# Substitutions in a minibinder against a DUF5655 protein

The target is a DUF5655 domain-containing protein from Actinomycetes.

Target sequence: MVRKHEDGLGDEALRQATGRGREEWRAHLLETGAREWDHARIARHLVEVEGVDGWWAQGITVDFEQAHQGRLPGQQKDGTFSVSVTRTLPAARLEALDAVTTAVTARHGEPHSANRAARYPVVRWRLDDGTRLSATAQPEKATGTPVSLTRERLPGHPEMEGAREEIVALLEEVAHRVG

Starting binder sequence: NAFLYLKEHGFDKELYLEFARYLEKGGDPDEEFGASDDPDDPSSRMARYAVEFYEETRPLFEKELQ

This is the structural model for those sequences.
Amino acid sequence: MVRKHEDGLGDEALRQATGRGREEWRAHLLETGAREWDHARIARHLVEVEGVDGWWAQGITVDFEQAHQGRLPGQQKDGTFSVSVTRTLPAARLEALDAVTTAVTARHGEPHSANRAARYPVVRWRLDDGTRLSATAQPEKATGTPVSLTRERLPGHPEMEGAREEIVALLEEVAHRVG
Amino acid sequence: NAFLYLKEHGFDKELYLEFARYLEKGGDPDEEFGASDDPDDPSSRMARYAVEFYEETRPLFEKELQ
């Protein structure tokens, strides 16, 4: 799976940074009564009482909310869902973005806008079902250019999973062609 | 949730702090992410969520932004 490592950078890094893994933090927060707290209160407790770094405190808070307060992965503030998948393509930055753009255009039609001069070059589509799609190119690295495809305004978690599968397949197709 | 949006879109702490420092210097988040006039485009949402996260959490990062 293309993006699992970014979400699951895992218990080792978390434990080294904070002294506890994900399950240990979940148990501790339950014991403290955090199920009844909002996001800001949980994060503040982790920083002020437990001495957790602010960035890690946000991650622990979100993990707890997903596990014990009913928050779904990908769910946005407005109740819609989003998904992003990144794949490194063996091409220069704008060439990689163009290859992905061509493939998306063949499936969904012409992009409605683009900004190739932005620090994160981007191409954008408005799809017929009311969802949004964008392609962005990250800074080039030794193995190529990471290109992200993001789908937004999905109505539910099943649609998010379906969109993920479609994006993975598209990026695999593009990678085959450029490689 | 602004933090999740950043994480899902590839931000780590170092990249976030670089963005936060850009804002401290008066940088334009819309230019950074290539935001458009459509607030529902992902790049426009990224700019808004990144600013929202910055505003909500700035006190938690005060030393690192100095």

Every structure and every effect on binding described here comes from computation, with no experimental measurement behind it.

## Step 1

Q: What do L15K and E18D, both in helix 2, do to the starting binder?

A: They are predicted to weaken binding. L15K puts a positive charge in place of a hydrophobic side chain, and E18D shortens an acid. The model cannot confidently place the binder before or after, so no contacts explain the loss. The starting sequence remains the working design.

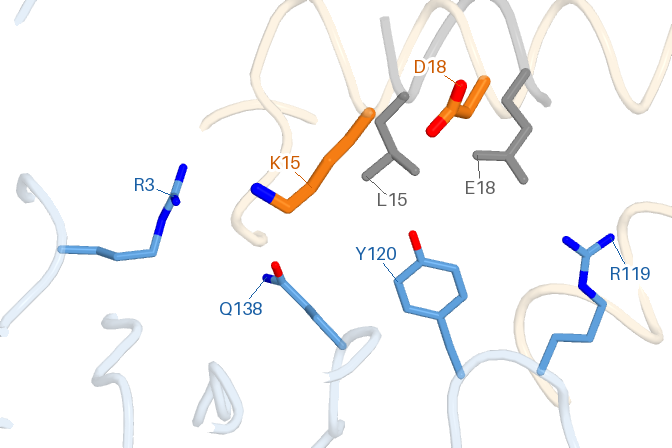
Binder substitutions L15K and E18D with target R3, R119, Y120 and Q138, showing old side chains in gray, new ones in orange and target residues in blue. Each close-up shows one of several predicted models, with close polar atoms joined by dashes; the text goes by what most predictions agree on, which may be fewer bonds.

## Step 2

Q: How does the working design fare with F61S and E64D in helix 4?

A: It is less likely to bind, by the model. An aromatic ring gives way to a small polar group, and an acid loses some reach. Neither version has a reliable position on the target, which leaves the cause open. Both substitutions are dropped.

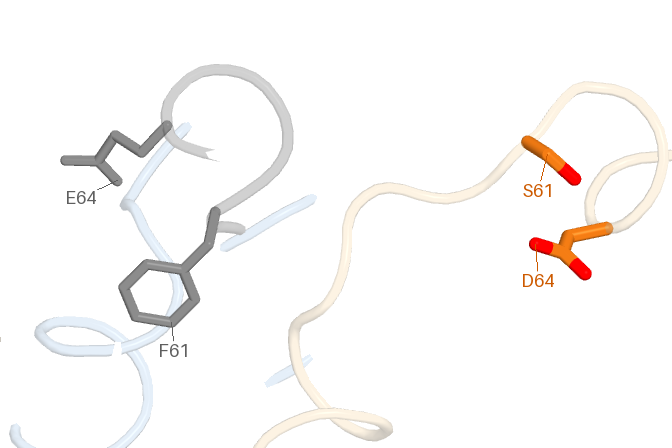
Binder substitutions F61S and E64D, with the old binder laid onto the new pose and no target residue near enough to draw.

## Step 3

Q: What follows from E8K in the binder's helix 1 and D12M in the loop after it?

A: The pair is computed to be unfavorable. Replacing these acids with lysine and methionine makes the binder less negative, but its placement stays uncertain, so the result cannot be traced to an interaction. The working design is unchanged.

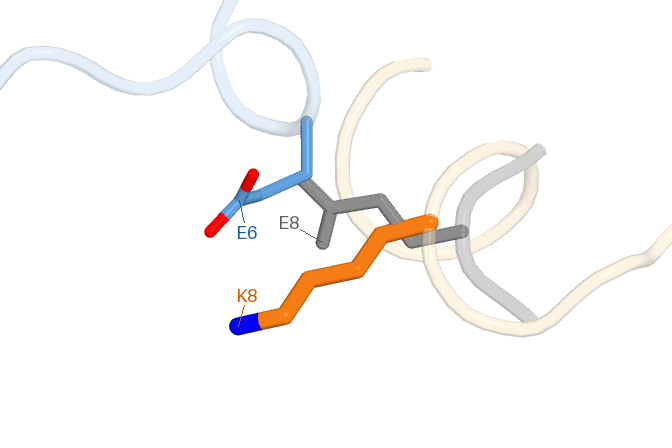
Binder substitution E8K with target E6, the old binder being superimposed on the new pose.

## Step 4

Q: Suppose the binder takes F3S in helix 1, with R45M and F61L in helix 4. What is the effect?

A: Binding is predicted to weaken. The set removes aromatic rings near both ends of the chain, along with a positive charge. With no dependable model of either complex, the contacts offer no explanation, and the set is discarded.

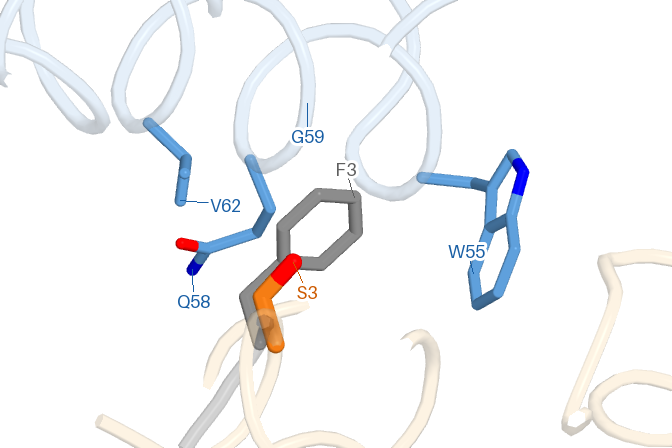
Binder substitution F3S with target W55, Q58, G59 and V62.

## Step 5

Q: How does the binder respond to F11M in a loop, L15N in helix 2 and R45K in helix 4?

A: These substitutions are predicted to strengthen binding greatly. The binder, previously without a definite position, now has one. Its M11 rests against target Y120, its N15 hydrogen-bonds to target Q138 and K141, and its K45 forms a salt bridge with target E152.

The amide of asparagine offers hydrogen bonds that leucine's side chain cannot, which plausibly suits this polar patch. Flexible methionine may settle against the tyrosine ring more easily than phenylalanine, while lysine keeps arginine's charge in a smaller group. No single substitution can be credited, and all three enter the working design.

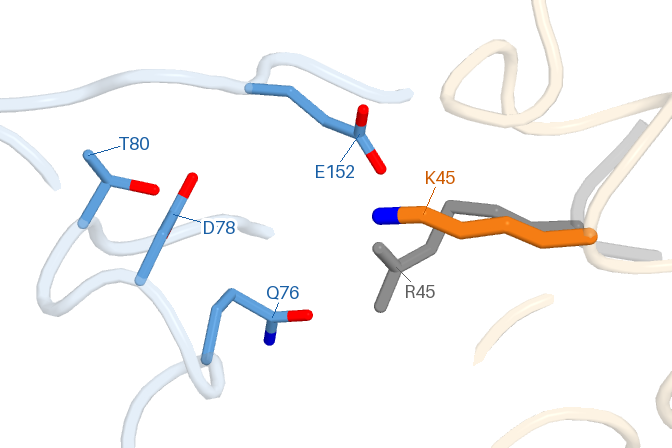
Binder substitution R45K with target Q76, D78, T80 and E152.

## Step 6

Q: What happens with K7A, N15R and F53L, in binder helices 1, 2 and 4 respectively?

A: The combination is predicted to be very harmful, and the binder's placement becomes uncertain. In the working design, K7 has no lasting target contact, N15 hydrogen-bonds to target Q138 and K141, and F53 lies against target W55 and Q58. Arginine would bring positive charge toward target K141, and leucine offers target W55 less surface than a ring does. Either could contribute to the loss, and none of the three is kept.

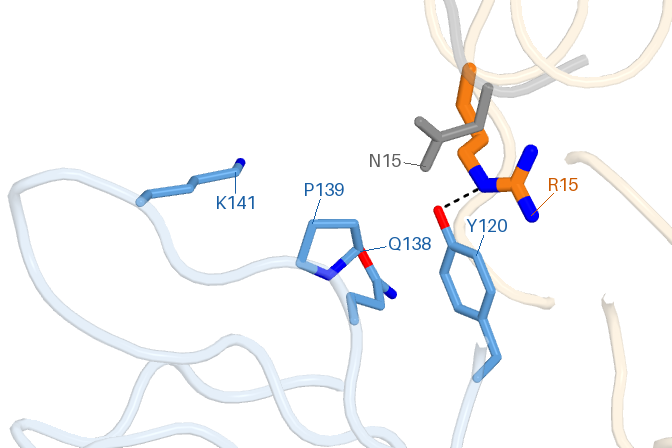
Binder substitution N15R with target Y120, Q138, P139 and K141.

## Step 7

Q: What comes of pairing E32Y in the binder's helix 3 with R58A in its helix 4?

A: The pair is predicted to be helpful. Like E32 before it, binder Y32 packs against target R119 and Y120 and bonds to them backbone to backbone, although the salt bridge to R119 is gone. Binder position 58 has no steady target partner as either arginine or alanine. Elsewhere, binder H9 gains a backbone hydrogen bond to target Q138 and binder N15 settles against target P139, while binder S43 loses its hydrogen bond to target R124.

An aromatic ring beside arginine and tyrosine may repay the lost charge pair, but R58A could also act indirectly. Both substitutions join the working design.

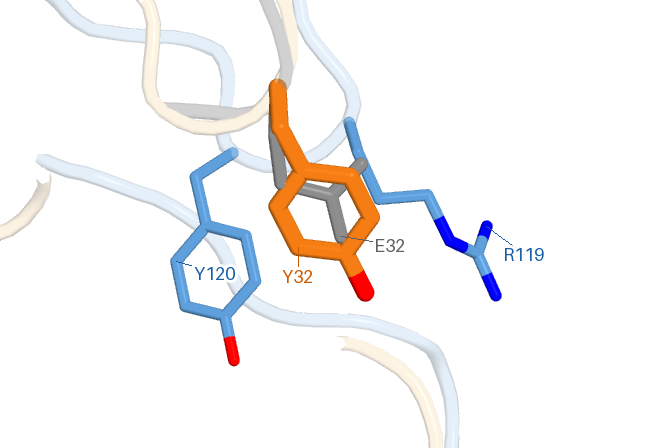
Binder substitution E32Y with target R119 and Y120.

## Step 8

Q: The binder receives E8I in helix 1, plus M11I and D41Q in loops. How does it compare?

A: By the model, it is far less likely to bind. Binder E8 only brushes target G74 and S84, whereas I8 makes backbone hydrogen bonds to target S84 and T150 and leans on T150. Binder M11, by now just grazing target W55, Y120 and Q138, becomes an isoleucine that packs against Y120.

Against these gains, binder D41 gives up its salt bridges to target R124 and R132, and neutral Q41 finds no stable partner. Binder H9 also trades its contacts with target S84, Q138 and S148 for hydrogen bonds to S134, T136 and E152. The lost charge pairing is a likely cause, perhaps along with this rearrangement. The set is not carried forward.

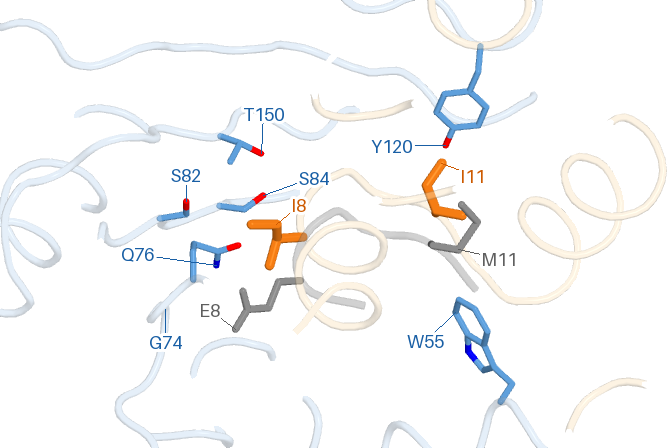
Binder substitutions E8I and M11I with target W55, G74, S84, Y120 and T150 among the residues drawn.

## Step 9

Q: What is the effect of binder substitutions E8D in helix 1, M11V in the next loop and F33I in helix 3?

A: It is computed to be strongly unfavorable, and no trustworthy arrangement of the complex remains. Binder E8 and M11 touch the target only lightly beforehand, but binder F33 sits against target Y120. Losing that aromatic contact may matter, or the branched valine and isoleucine may disturb the local backbone. The working design stays as it is.

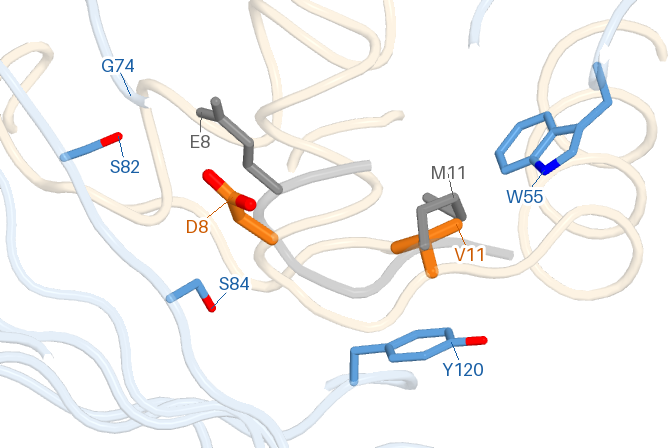
Binder substitutions E8D and M11V with target W55, G74, S82, S84 and Y120.

## Step 10

Q: How do L4F in helix 1 and E64S in helix 4 affect the binder?

A: They are predicted to be harmless, with no clear gain. Binder F4 skims target V62, Q66 and R71 just as L4 does, so the ring finds no additional packing. Binder E64 lies near the similarly charged target D53, which S64 touches only lightly. Removing that repulsion might be expected to help, yet the pair comes out about level and is not adopted.

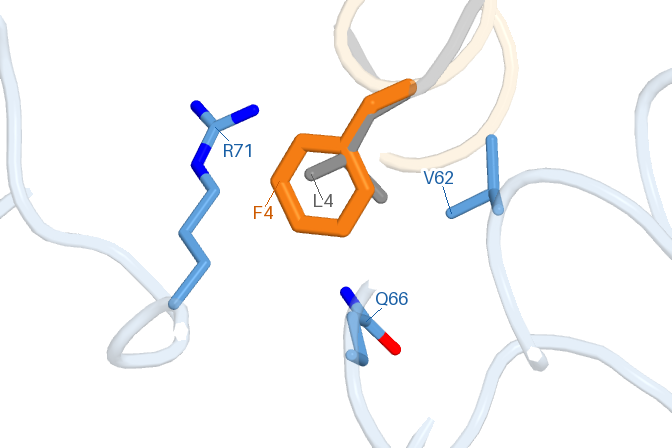
Binder substitution L4F with target V62, Q66 and R71.

## Step 11

Q: What if the binder's loops take D12Y and D41E while its helix 2 takes K13M?

A: Binding is predicted to weaken sharply, and the model no longer settles on a position for the binder. All three original residues form salt bridges: D12 with target K141, K13 with target D53, and D41 with target R124 and R132. Binder K13 also lies along target W55. Tyrosine and methionine cannot replace the charges, and glutamate keeps its charge at a different reach. Disrupted charge pairing is a reasonable inference, and the set is dropped.

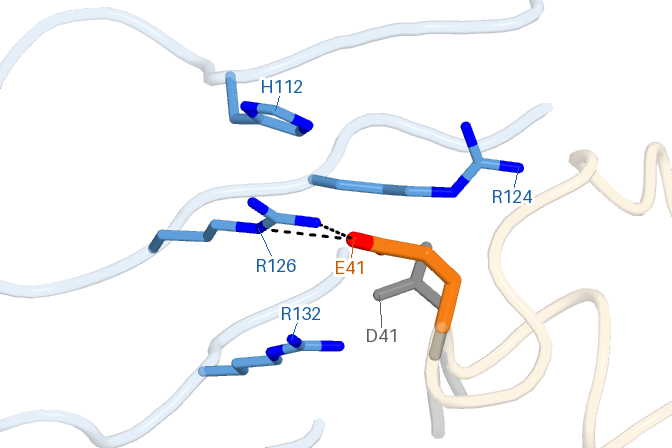
Binder substitution D41E with target H112, R124, R126 and R132.

## Step 12

Q: What results from N1H at the binder's N-terminus together with K13I in helix 2?

A: The two are predicted to be harmful. Binder N1 has only glancing contact with target H39, V62 and E65, while H1 hydrogen-bonds to target R71. Binder I13 preserves the packing against target W55 but cannot pair with target D53. The lost salt bridge probably outweighs the new hydrogen bond, suggesting that lysine serves here through its charge as well as its hydrocarbon stem. Neither substitution is retained.

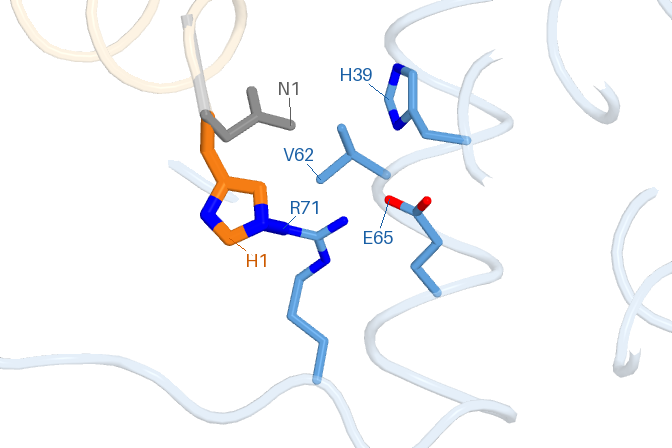
Binder substitution N1H with target H39, V62, E65 and R71.

## Step 13

Q: How does the binder do with K7L and E8R in helix 1 and Y32F in helix 3?

A: The model finds it much less likely to bind and cannot place it reliably. In the working design, K7 grazes target W55, E8 grazes target G74 and S84, and Y32 holds target R119 and Y120. Reversing the charge at position 8 is chemically more drastic than removing the hydroxyl at 32, but the contacts do not reveal which substitution is responsible. All three are set aside.

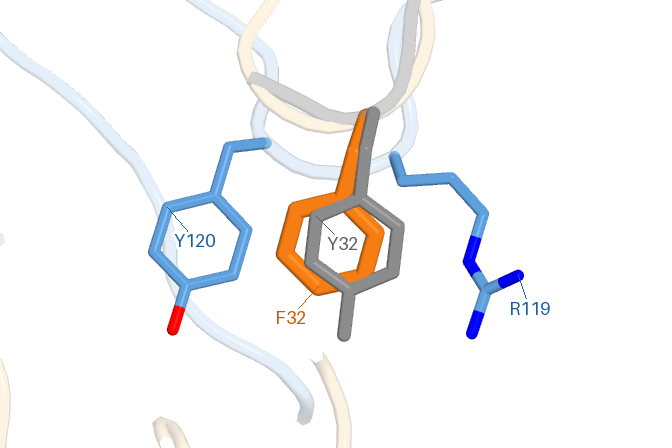
Binder substitution Y32F with target R119 and Y120.

## Step 14

Q: S43E, F53Q and F61Q all fall in the binder's helix 4. What do they do?

A: They are computed to be highly unfavorable, leaving the binder's position unresolved. Beforehand, binder F53 covers target W55 and Q58, binder F61 covers target G54 and W55, and binder S43 just reaches target V122 and R124. Polar glutamines probably make poor replacements for the rings around the tryptophan, though a contribution from S43E cannot be excluded. The working design keeps its existing residues.

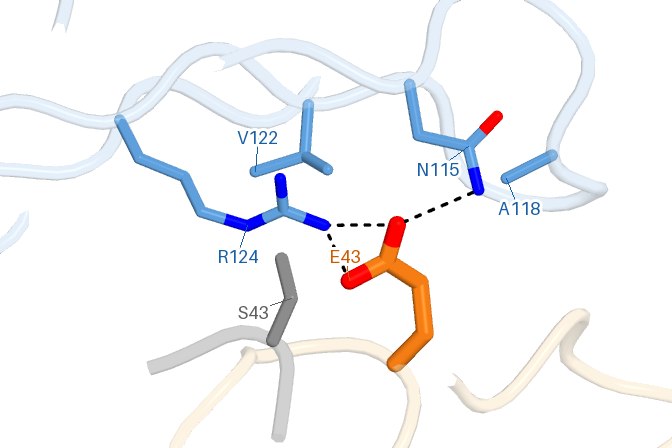
Binder substitution S43E with target N115, A118, V122 and R124.

## Step 15

Q: What happens when H9N in the binder's helix 1 accompanies Y32F in helix 3?

A: This pair is predicted to weaken binding considerably. Binder H9 packs against target S84 and T150 and has backbone hydrogen bonds to target Q138 and S148, whereas N9 only hydrogen-bonds to T150. Binder F32 keeps the tyrosine's contacts with target R119 and Y120. New hydrogen bonds from binder N15 to target Y120 and from binder S43 to target R124 do not make up the difference.

The contacts point to the loss of the histidine ring against the target's strands, although Y32F is never tested alone. Both are discarded.

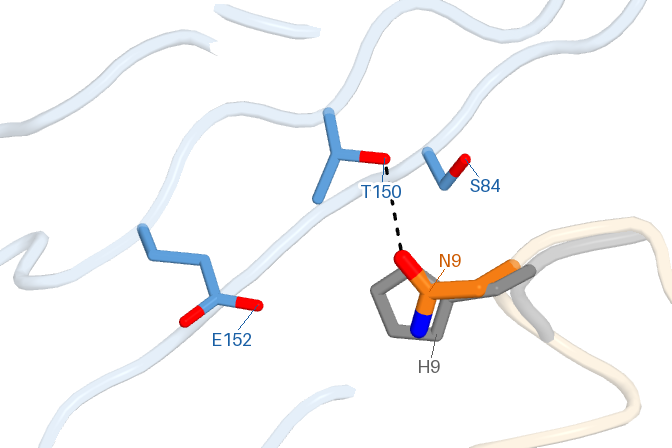
Binder substitution H9N with target S84, T150 and E152.

## Step 16

Q: Where do Y16I in helix 2 and Y32D in helix 3 leave the binder?

A: It is far less likely to bind, by the model, and has no well-defined placement. Binder Y16 rests on target W55 in the working design, and binder Y32 on target R119 and Y120. Both substitutions remove a broad ring, which plausibly costs packing. Aspartate could in principle pair with target R119, but no such rescue appears. Neither is carried forward.

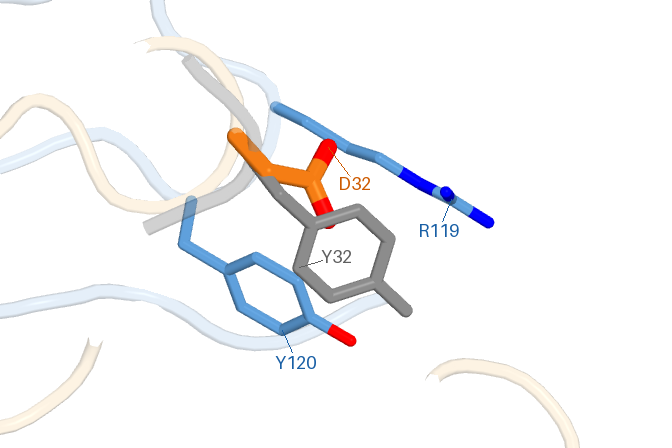
Binder substitution Y32D with target R119 and Y120.

## What this target wants from a binder

The best design is the working design from step 7. It carries F11M, L15N, E32Y, R45K and R58A, and is predicted to bind far more strongly than the start.

Final binder sequence: NAFLYLKEHGMDKENYLEFARYLEKGGDPDEYFGASDDPDDPSSKMARYAVEFYEETAPLFEKELQ

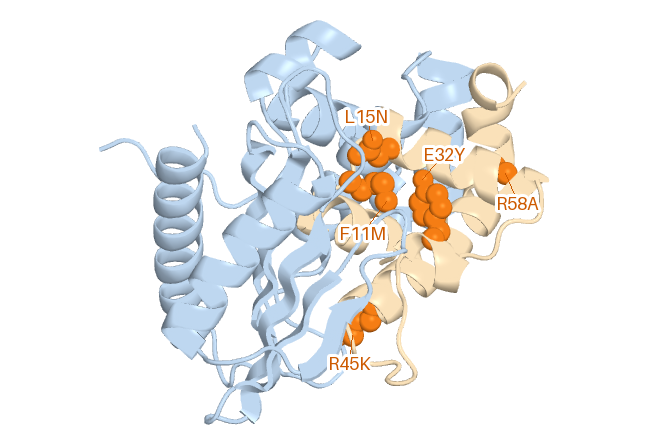
The whole final complex, with the target in pale blue, the binder in pale orange and side chains that differ from the start as orange spheres.

The predictions favor aromatic packing around target W55, supplied by binder F3, Y16, F53 and F61, with binder L60 against target A43 and V47. At the target's loop, they favor rings at binder positions 32 and 33 against target Y120, with the backbone of 32 bonded to target R119 and Y120. They also favor histidine at binder position 9 against target S84 and T150, and a neutral amide at 15 for target Q138 and K141.

Complementary charges complete the modelled interface. Binder acids D12 and E14 meet target K141, binder E18 meets target R119, binder D38 meets target R126 and R132, and binder D41 meets target R124 and R132. Binder lysines K13 and K45 pair with target D53 and E152 respectively, and binder P42 rests on target S134, T150 and E152.

The predictions disfavor replacing the interface rings with smaller or polar side chains, neutralizing binder K13 or D41, and placing a positive charge beside target K141, while additional hydrogen bonds are no guarantee of a gain. Because every step changes several residues, each preference for a single position remains an inference.